Reshaping a nanobody against a histidine-containing phosphotransfer protein

The target is a histidine-containing phosphotransfer protein from rosids: MPGINLAQQLKHYVQSMHDQGILDHNYDHLRSLQQADNPHLVNDVLSIFFSDAPDYIARITGLISSEDVDYVKLKNVVHQLKGCGSVIGGQRMTLACYQFQTACDERDKERCLDMLERVKREFNTLEECFNNITQMERDIDQIETRRRRSARRRT

The starting binder is a nanobody of 118 residues: QVQLVQSGGGLVQAGGSLRLSCAASVRIDSDLDMGWYRQAPGKQRELVADILGGGSTNYADSGKGRFTISRDNAKNTVYLQMNRLKPEDTAVYYCHAFERGSGSSDAWGQGTQVTVSS

Predicted complex (target, then binder):
Amino acid sequence: MPGINLAQQLKHYVQSMHDQGILDHNYDHLRSLQQADNPHLVNDVLSIFFSDAPDYIARITGLISSEDVDYVKLKNVVHQLKGCGSVIGGQRMTLACYQFQTACDERDKERCLDMLERVKREFNTLEECFNNITQMERDIDQIETRRRRSARRRT
Amino acid sequence: QVQLVQSGGGLVQAGGSLRLSCAASVRIDSDLDMGWYRQAPGKQRELVADILGGGSTNYADSGKGRFTISRDNAKNTVYLQMNRLKPEDTAVYYCHAFERGSGSSDAWGQGTQVTVSS
Repeated sequence: MPGINLAQQLKHYVQSMHDQGILDHNYDHLRSLQQADNPHLVNDVLSIFFSDAPDYIARITGLISSEDVDYVKLKNVVHQLKGCGSVIGGQRMTLACYQFQTACDERDKERCLDMLERVKREFNTLEECFNNITQMERDIDQIETRRRRSARRRT
Repeated sequence: QVQLVQSGGGLVQAGGSLRLSCAASVRIDSDLDMGWYRQAPGKQRELVADILGGGSTNYADSGKGRFTISRDNAKNTVYLQMNRLKPEDTAVYYCHAFERGSGSSDAWGQGTQVTVSS
């Protein structure tokens, strides 16, 4: 029961993330590209995202802090962050980036600050989401490893 | 500068479908993001959907599950398939392109009216 239950829990958790809009179909597409010859693809792409996104957020923070905000440059950096989030299926963060770009077009500094805080929150939500998924996957793998060892000893 | 040629649009009954097309003047590659925004009277222009150079697709909540964005790189064209249209989808639809990493600004199509009658 535990191994079957844990696989069902992971599926339910991922579906819950979809239902809340935390993950979208781009995550499912990324997973579909992972095969036996590239078994770490998803984790490798996630690692790049969680390495790169803080640097984009720091650059955005610096641009907004300037007394004379360069909204064109700010919009361009937000666009790069949007692209990174889209690859991994981070829907809420990606949608926040679109609203951020609108605030840049309107040259609305206070709205840009609000959107930056929302982007930071959605980044943290994604980090927790993928930490949970990764942990469940490890637990499932440990159960499968134990079952294979048991099956070999019986023969 | 990227130039965008839109086609499609028009009047349709609620529950109907339309397909919008947008051709770019440059080759669609990994650095060119293309998509659709819309603007209804008295409202701000809002995202409908886009497809990024790398193939990721993004959808606003209002059209999620009903709209599909796709591209044909051989024709330098992006399509928006809109199904189960509602009167609330009535707006001017604008094609949009952004060339990443070039420093280029946004490009916009002229817009096309979509009217969904009840």

The site is mostly helical. It includes the target's H25 and N26, a stretch carrying K75, H79, K82, S86 and V87, and another running from Q91 through Y98 to R111. Residues are numbered sequentially along each chain, not by an antibody scheme.

All structures and binding outcomes here are computed predictions, and none has been measured. Each candidate makes substitutions in the baseline, the best binder so far.

Compared with the starting baseline, does G103->V + D106->E improve binding?

Result: Yes, predicted binding improves, and both CDR3 substitutions are kept. Binder position 103 makes no steady contact before or after. Position 106 keeps its salt bridge to target K75 and stays near the like-charged target D105. Glutamate's extra reach may place the charge better, but neither substitution can be credited alone.

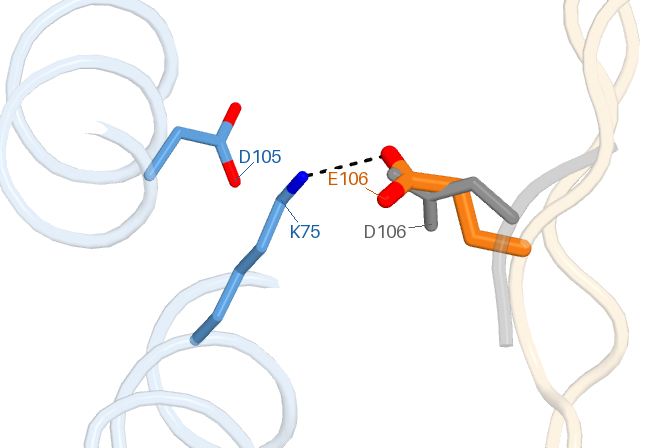
D106->E beside target K75 and D105, with the old side chain gray, the new one orange and target residues blue. Each close-up shows one of several predicted models, with close polar atoms joined by dashes; only those that persist from model to model count as bonds in the text.

Is D33->Y an improvement over the baseline?

Result: No, it is a large predicted step backward. In CDR1, D33 hydrogen-bonds to target H79, whereas with tyrosine the binder cannot be placed reliably. The ring may be too bulky for this short polar link. D33 stays.

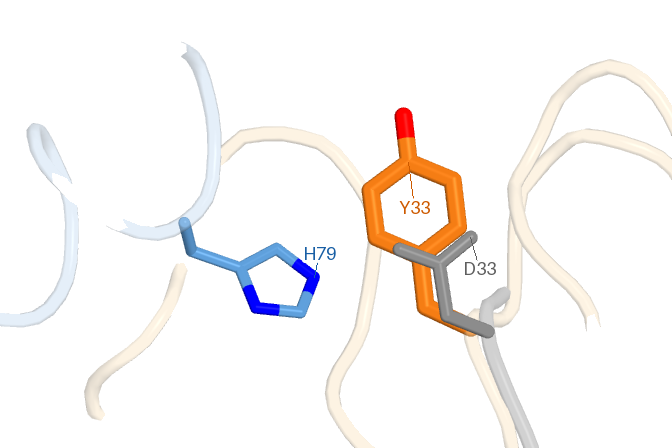
D33->Y laid onto the baseline pose, with target H79.

Does S56->L damage binding?

Result: It doesn't; modelled binding improves, and L56 joins the baseline. In CDR2, serine rests against target S86, while leucine also reaches target V87, probably covering more nonpolar surface. Elsewhere, binder Q44 gains a hydrogen bond to target R111, and binder F98 loses its contact with target N76.

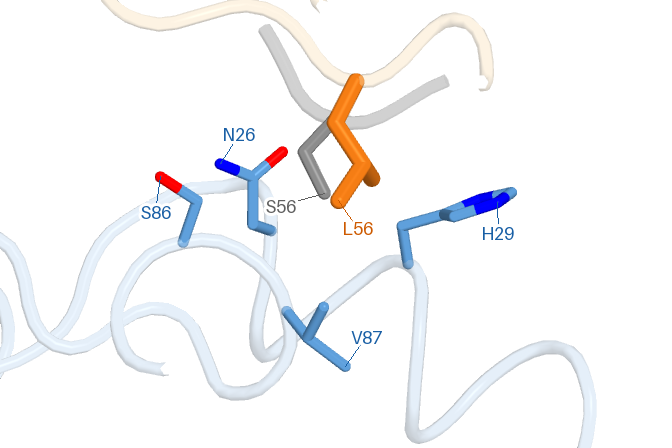
S56->L with target N26, H29, S86 and V87.

Is E106->Y a help, a hindrance or neither?

Result: A major hindrance in the prediction. The binder's E106 pairs with target K75, and the tyrosine candidate has no dependable pose. A neutral ring should ease repulsion from target D105, but losing the salt bridge or adding bulk appears to cost more. The glutamate stays.

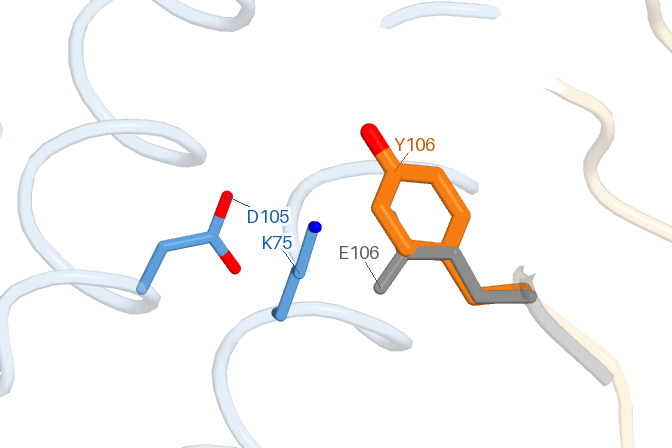
E106->Y laid onto the baseline pose, with target K75 and D105.

Would you regret choosing D33->H?

Result: Probably; computed binding gets much worse, so D33 stays. Aspartate's hydrogen bond to target H79 gives way to an uncertain pose. Histidine can also form hydrogen bonds, which suggests that aspartate's charge or compact shape matters.

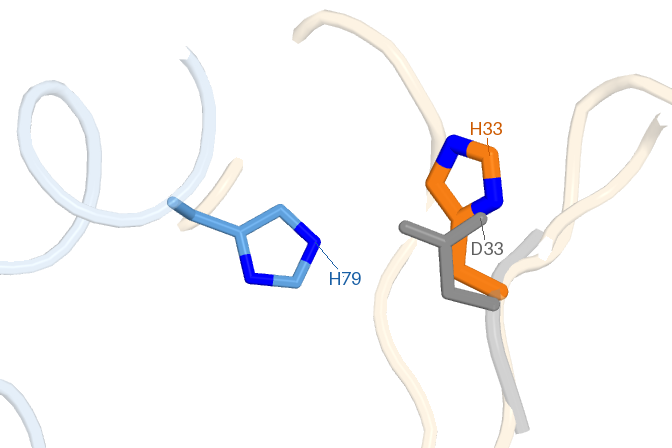
D33->H laid onto the baseline pose, with target H79.

Does D50->G outperform the baseline?

Result: No, it is predicted to underperform badly. In CDR2, D50 forms a salt bridge with target K82, and both hydrogen-bonds to and lies against target Y98. Glycine has no side chain for these jobs, a likely reason that no convincing complex emerges. D50 stays.

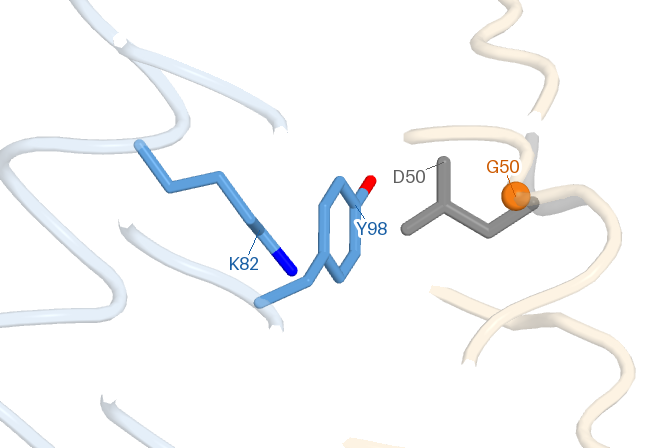
D50->G laid onto the baseline pose, with target K82 and Y98.

Compared with the baseline, does N58->I improve binding?

Result: Yes, predicted binding improves, and I58 is carried forward. The CDR2 asparagine hydrogen-bonds to target S86 and Y98 and leans on the latter. Isoleucine gives up those bonds but fits against both residues and target T94. Hydrogen bonds at an interface replace bonds to water, so their net value can be small, and nonpolar packing may be worth more here.

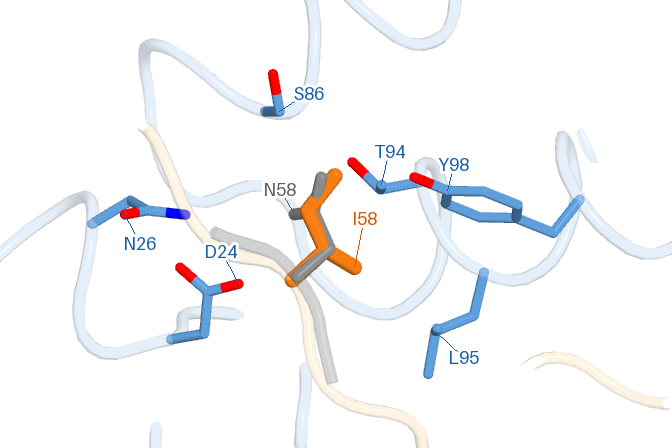
N58->I with target D24, N26, S86, T94, L95 and Y98.

With I58 in place, is D33->H an improvement?

Result: No, it is again a large step backward in the model. D33 still bonds to target H79 in the baseline, and histidine again leaves the pose unresolved. The gain in CDR2 apparently cannot compensate, and D33 stays.

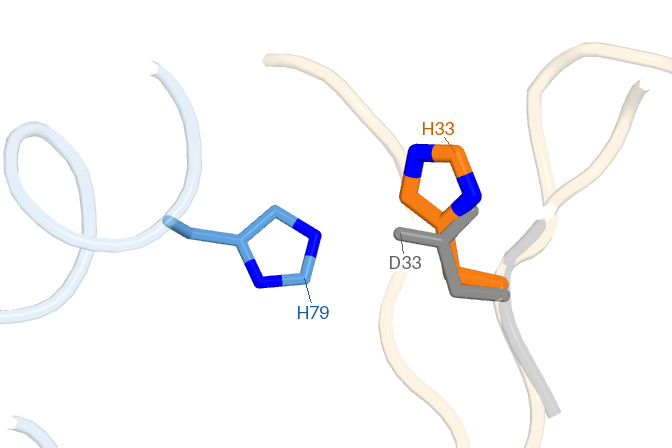
D33->H laid onto the updated baseline pose, with target H79.

Does I58->L damage binding?

Result: It does; predicted binding suffers, so I58 stays. Both isomers touch target S86, T94 and Y98, so the contacts do not explain the difference. Isoleucine branches closer to the backbone and may simply fit more snugly.

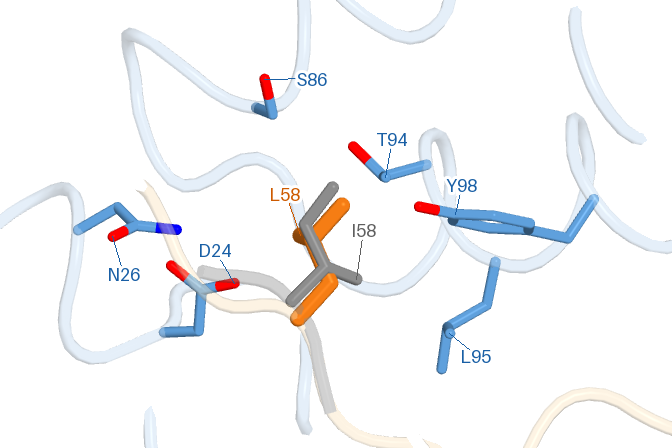
I58->L with target D24, N26, S86, T94, L95 and Y98.

What is the verdict on L56->S: help, hindrance or neither?

Result: A large predicted hindrance, and L56 stays. Leucine by now lies against target N26, S86 and V87, and with serine the binder finds no reliable position. Lost packing is a plausible cause. Yet serine supports a pose in the earlier designs with N58, so its effect may depend on that neighbour.

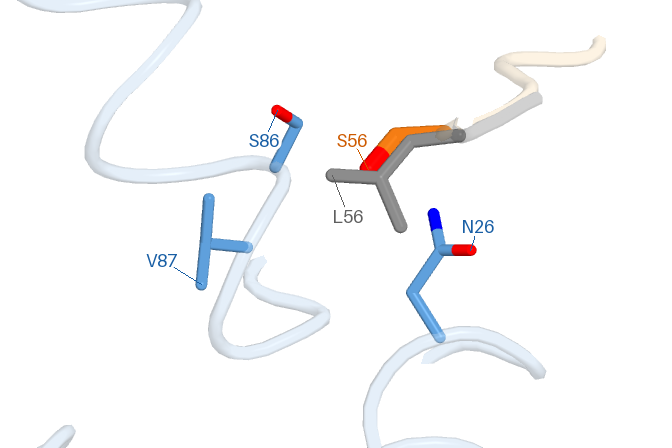
L56->S laid onto the baseline pose, with target N26, S86 and V87.

Would you regret choosing I58->Y?

Result: Probably; modelled binding gets far worse. Isoleucine sits against target S86, T94 and Y98, while tyrosine leaves the complex in doubt. Together with the leucine result, this suggests a space selective for shape and too tight for a ring. I58 stays.

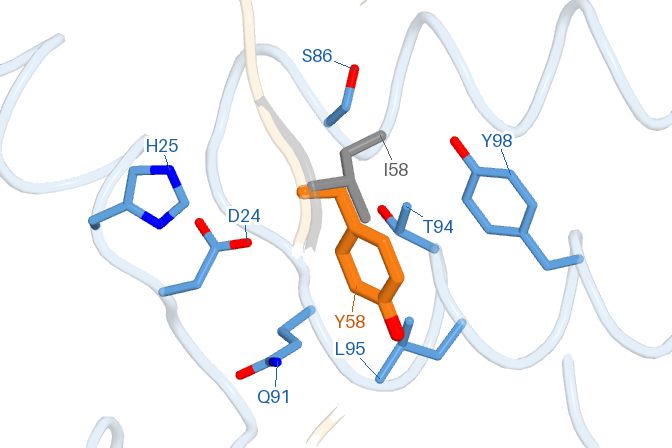
I58->Y laid onto the baseline pose, with target D24, H25, S86, Q91, T94, L95 and Y98.

Does D33->Y + L56->P outperform the baseline?

Result: No, it falls far short in the prediction, and neither is kept. The pair replaces the hydrogen-bond partner of target H79 and the leucine covering target N26, S86 and V87, leaving no trustworthy pose. D33->Y is already harmful alone, so proline's share is unknown, though it could strain CDR2.

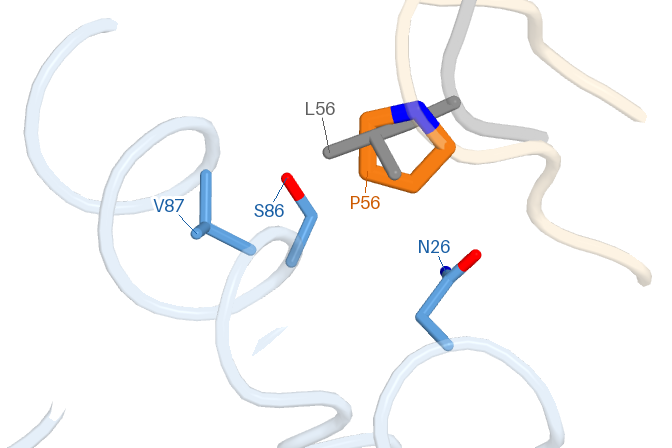
L56->P from the paired candidate, laid onto the baseline pose, with target N26, S86 and V87.

Compared with the baseline, does E106->P improve binding?

Result: No, computed binding declines sharply, and the binder keeps E106. Proline cannot form glutamate's salt bridge to target K75, and the pose becomes uncertain. It may also distort CDR3, but the missing negative charge is an explanation that fits both proline and tyrosine.

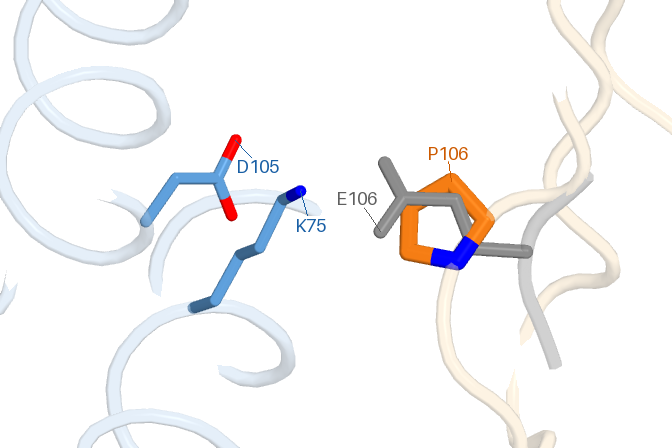
E106->P laid onto the baseline pose, with target K75 and D105.

Is L52->I an improvement over the baseline?

Result: No, predicted binding is about on par, and L52 stays. Either side chain at this CDR2 position only grazes target S86 and Y98. That may be why exchanging the isomers matters less here than at binder position 58.

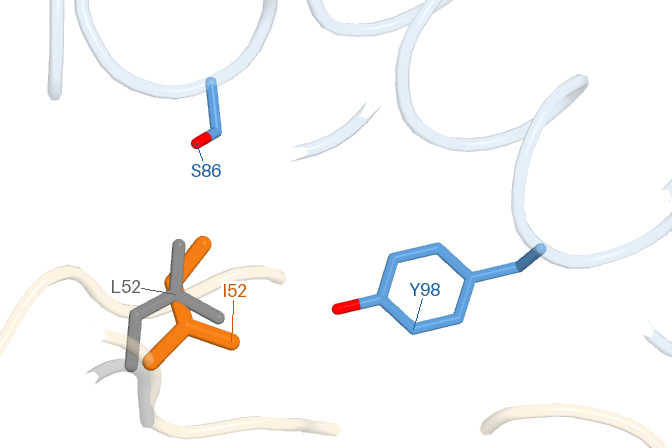
L52->I with target S86 and Y98.

Does Y59->R damage binding?

Result: It does; modelled binding suffers greatly, so Y59 stays. This CDR2 tyrosine rests against target H25 and has a backbone hydrogen bond with target Q91, whereas arginine yields no clear binding mode. A backbone bond could in principle survive the swap, so replacing the ring with a flexible, charged chain is the likelier cause.

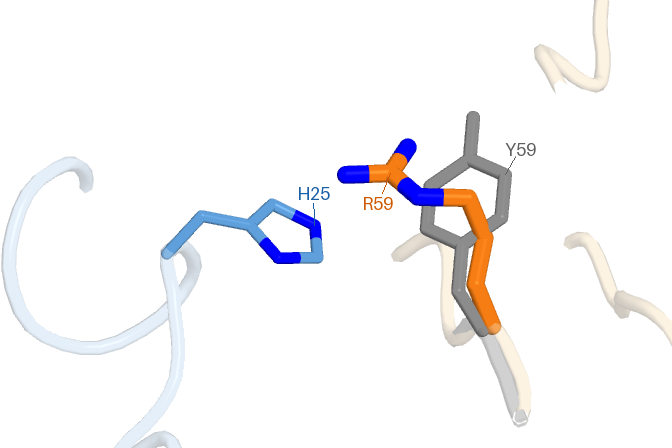
Y59->R laid onto the baseline pose, with target H25.

Is D33->Q + F98->N a help, a hindrance or neither?

Result: A severe hindrance in the prediction, and neither is kept. Target H79 has a hydrogen bond from binder D33 and packing from F98 in CDR3. Removing the charge and the ring together may leave it poorly held, but the new pose is unreliable and the two effects cannot be separated.

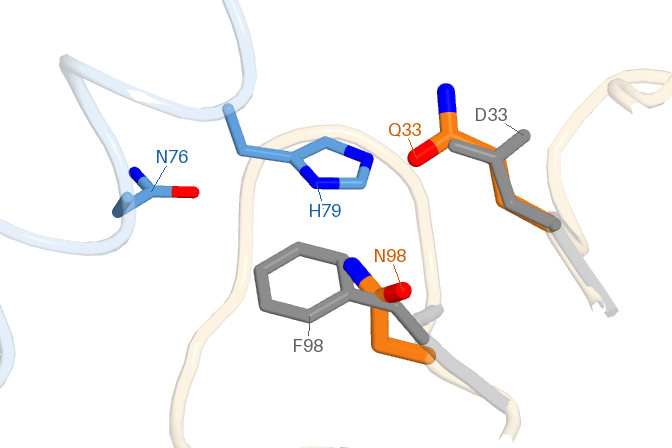
D33->Q + F98->N laid onto the baseline pose, with target N76 and H79.

Would you regret choosing D50->Y + L56->V?

Result: Probably; predicted binding gets much worse, and the baseline stands. Here binder D50 hydrogen-bonds to and touches target Y98, though it no longer shows the salt bridge to target K82. Binder L56 covers target N26, S86 and V87. The candidate has no credible pose: tyrosine may crowd target Y98 and valine may lack reach, but neither is tested alone.

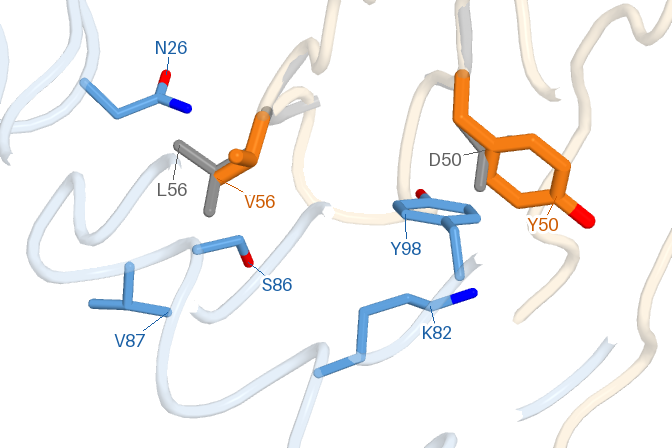
D50->Y + L56->V laid onto the baseline pose, with target N26, K82, S86, V87 and Y98.

The best design carries S56->L + N58->I + G103->V + D106->E. It is predicted to bind far better than the start, with a confidently modelled interface.

Its sequence is: QVQLVQSGGGLVQAGGSLRLSCAASVRIDSDLDMGWYRQAPGKQRELVADILGGGLTIYADSGKGRFTISRDNAKNTVYLQMNRLKPEDTAVYYCHAFERGSVSSEAWGQGTQVTVSS

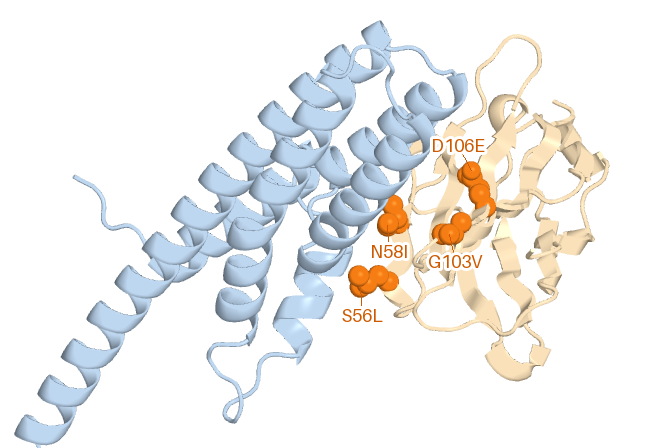
The final complex, with the target pale blue, the binder pale orange and side chains that differ from the start as orange spheres.

For this target, the predictions favor well-fitted nonpolar side chains in CDR2: leucine at 56 against target N26, S86 and V87, and isoleucine at 58 against target S86, T94 and Y98. Next to them, they favor keeping tyrosine at 59 against target H25.

They also favor three acidic binder residues: D33 for target H79, D50 for target Y98, and an acid at 106 for target K75. The gain with glutamate at 106 is seen only alongside V103. Other modelled contacts, not tested individually, include binder T57 with target H25 and N26, binder F98 and R100 with target H79, and those of the binder's framework residues Q44, L47, D61 and K64.

The predictions argue against rings at binder position 33, glycine at 50, serine at 56 alongside I58, leucine or especially tyrosine at 58, arginine at 59, and tyrosine or proline at 106. The lightly engaged position 52 tolerates isoleucine, with no expected gain.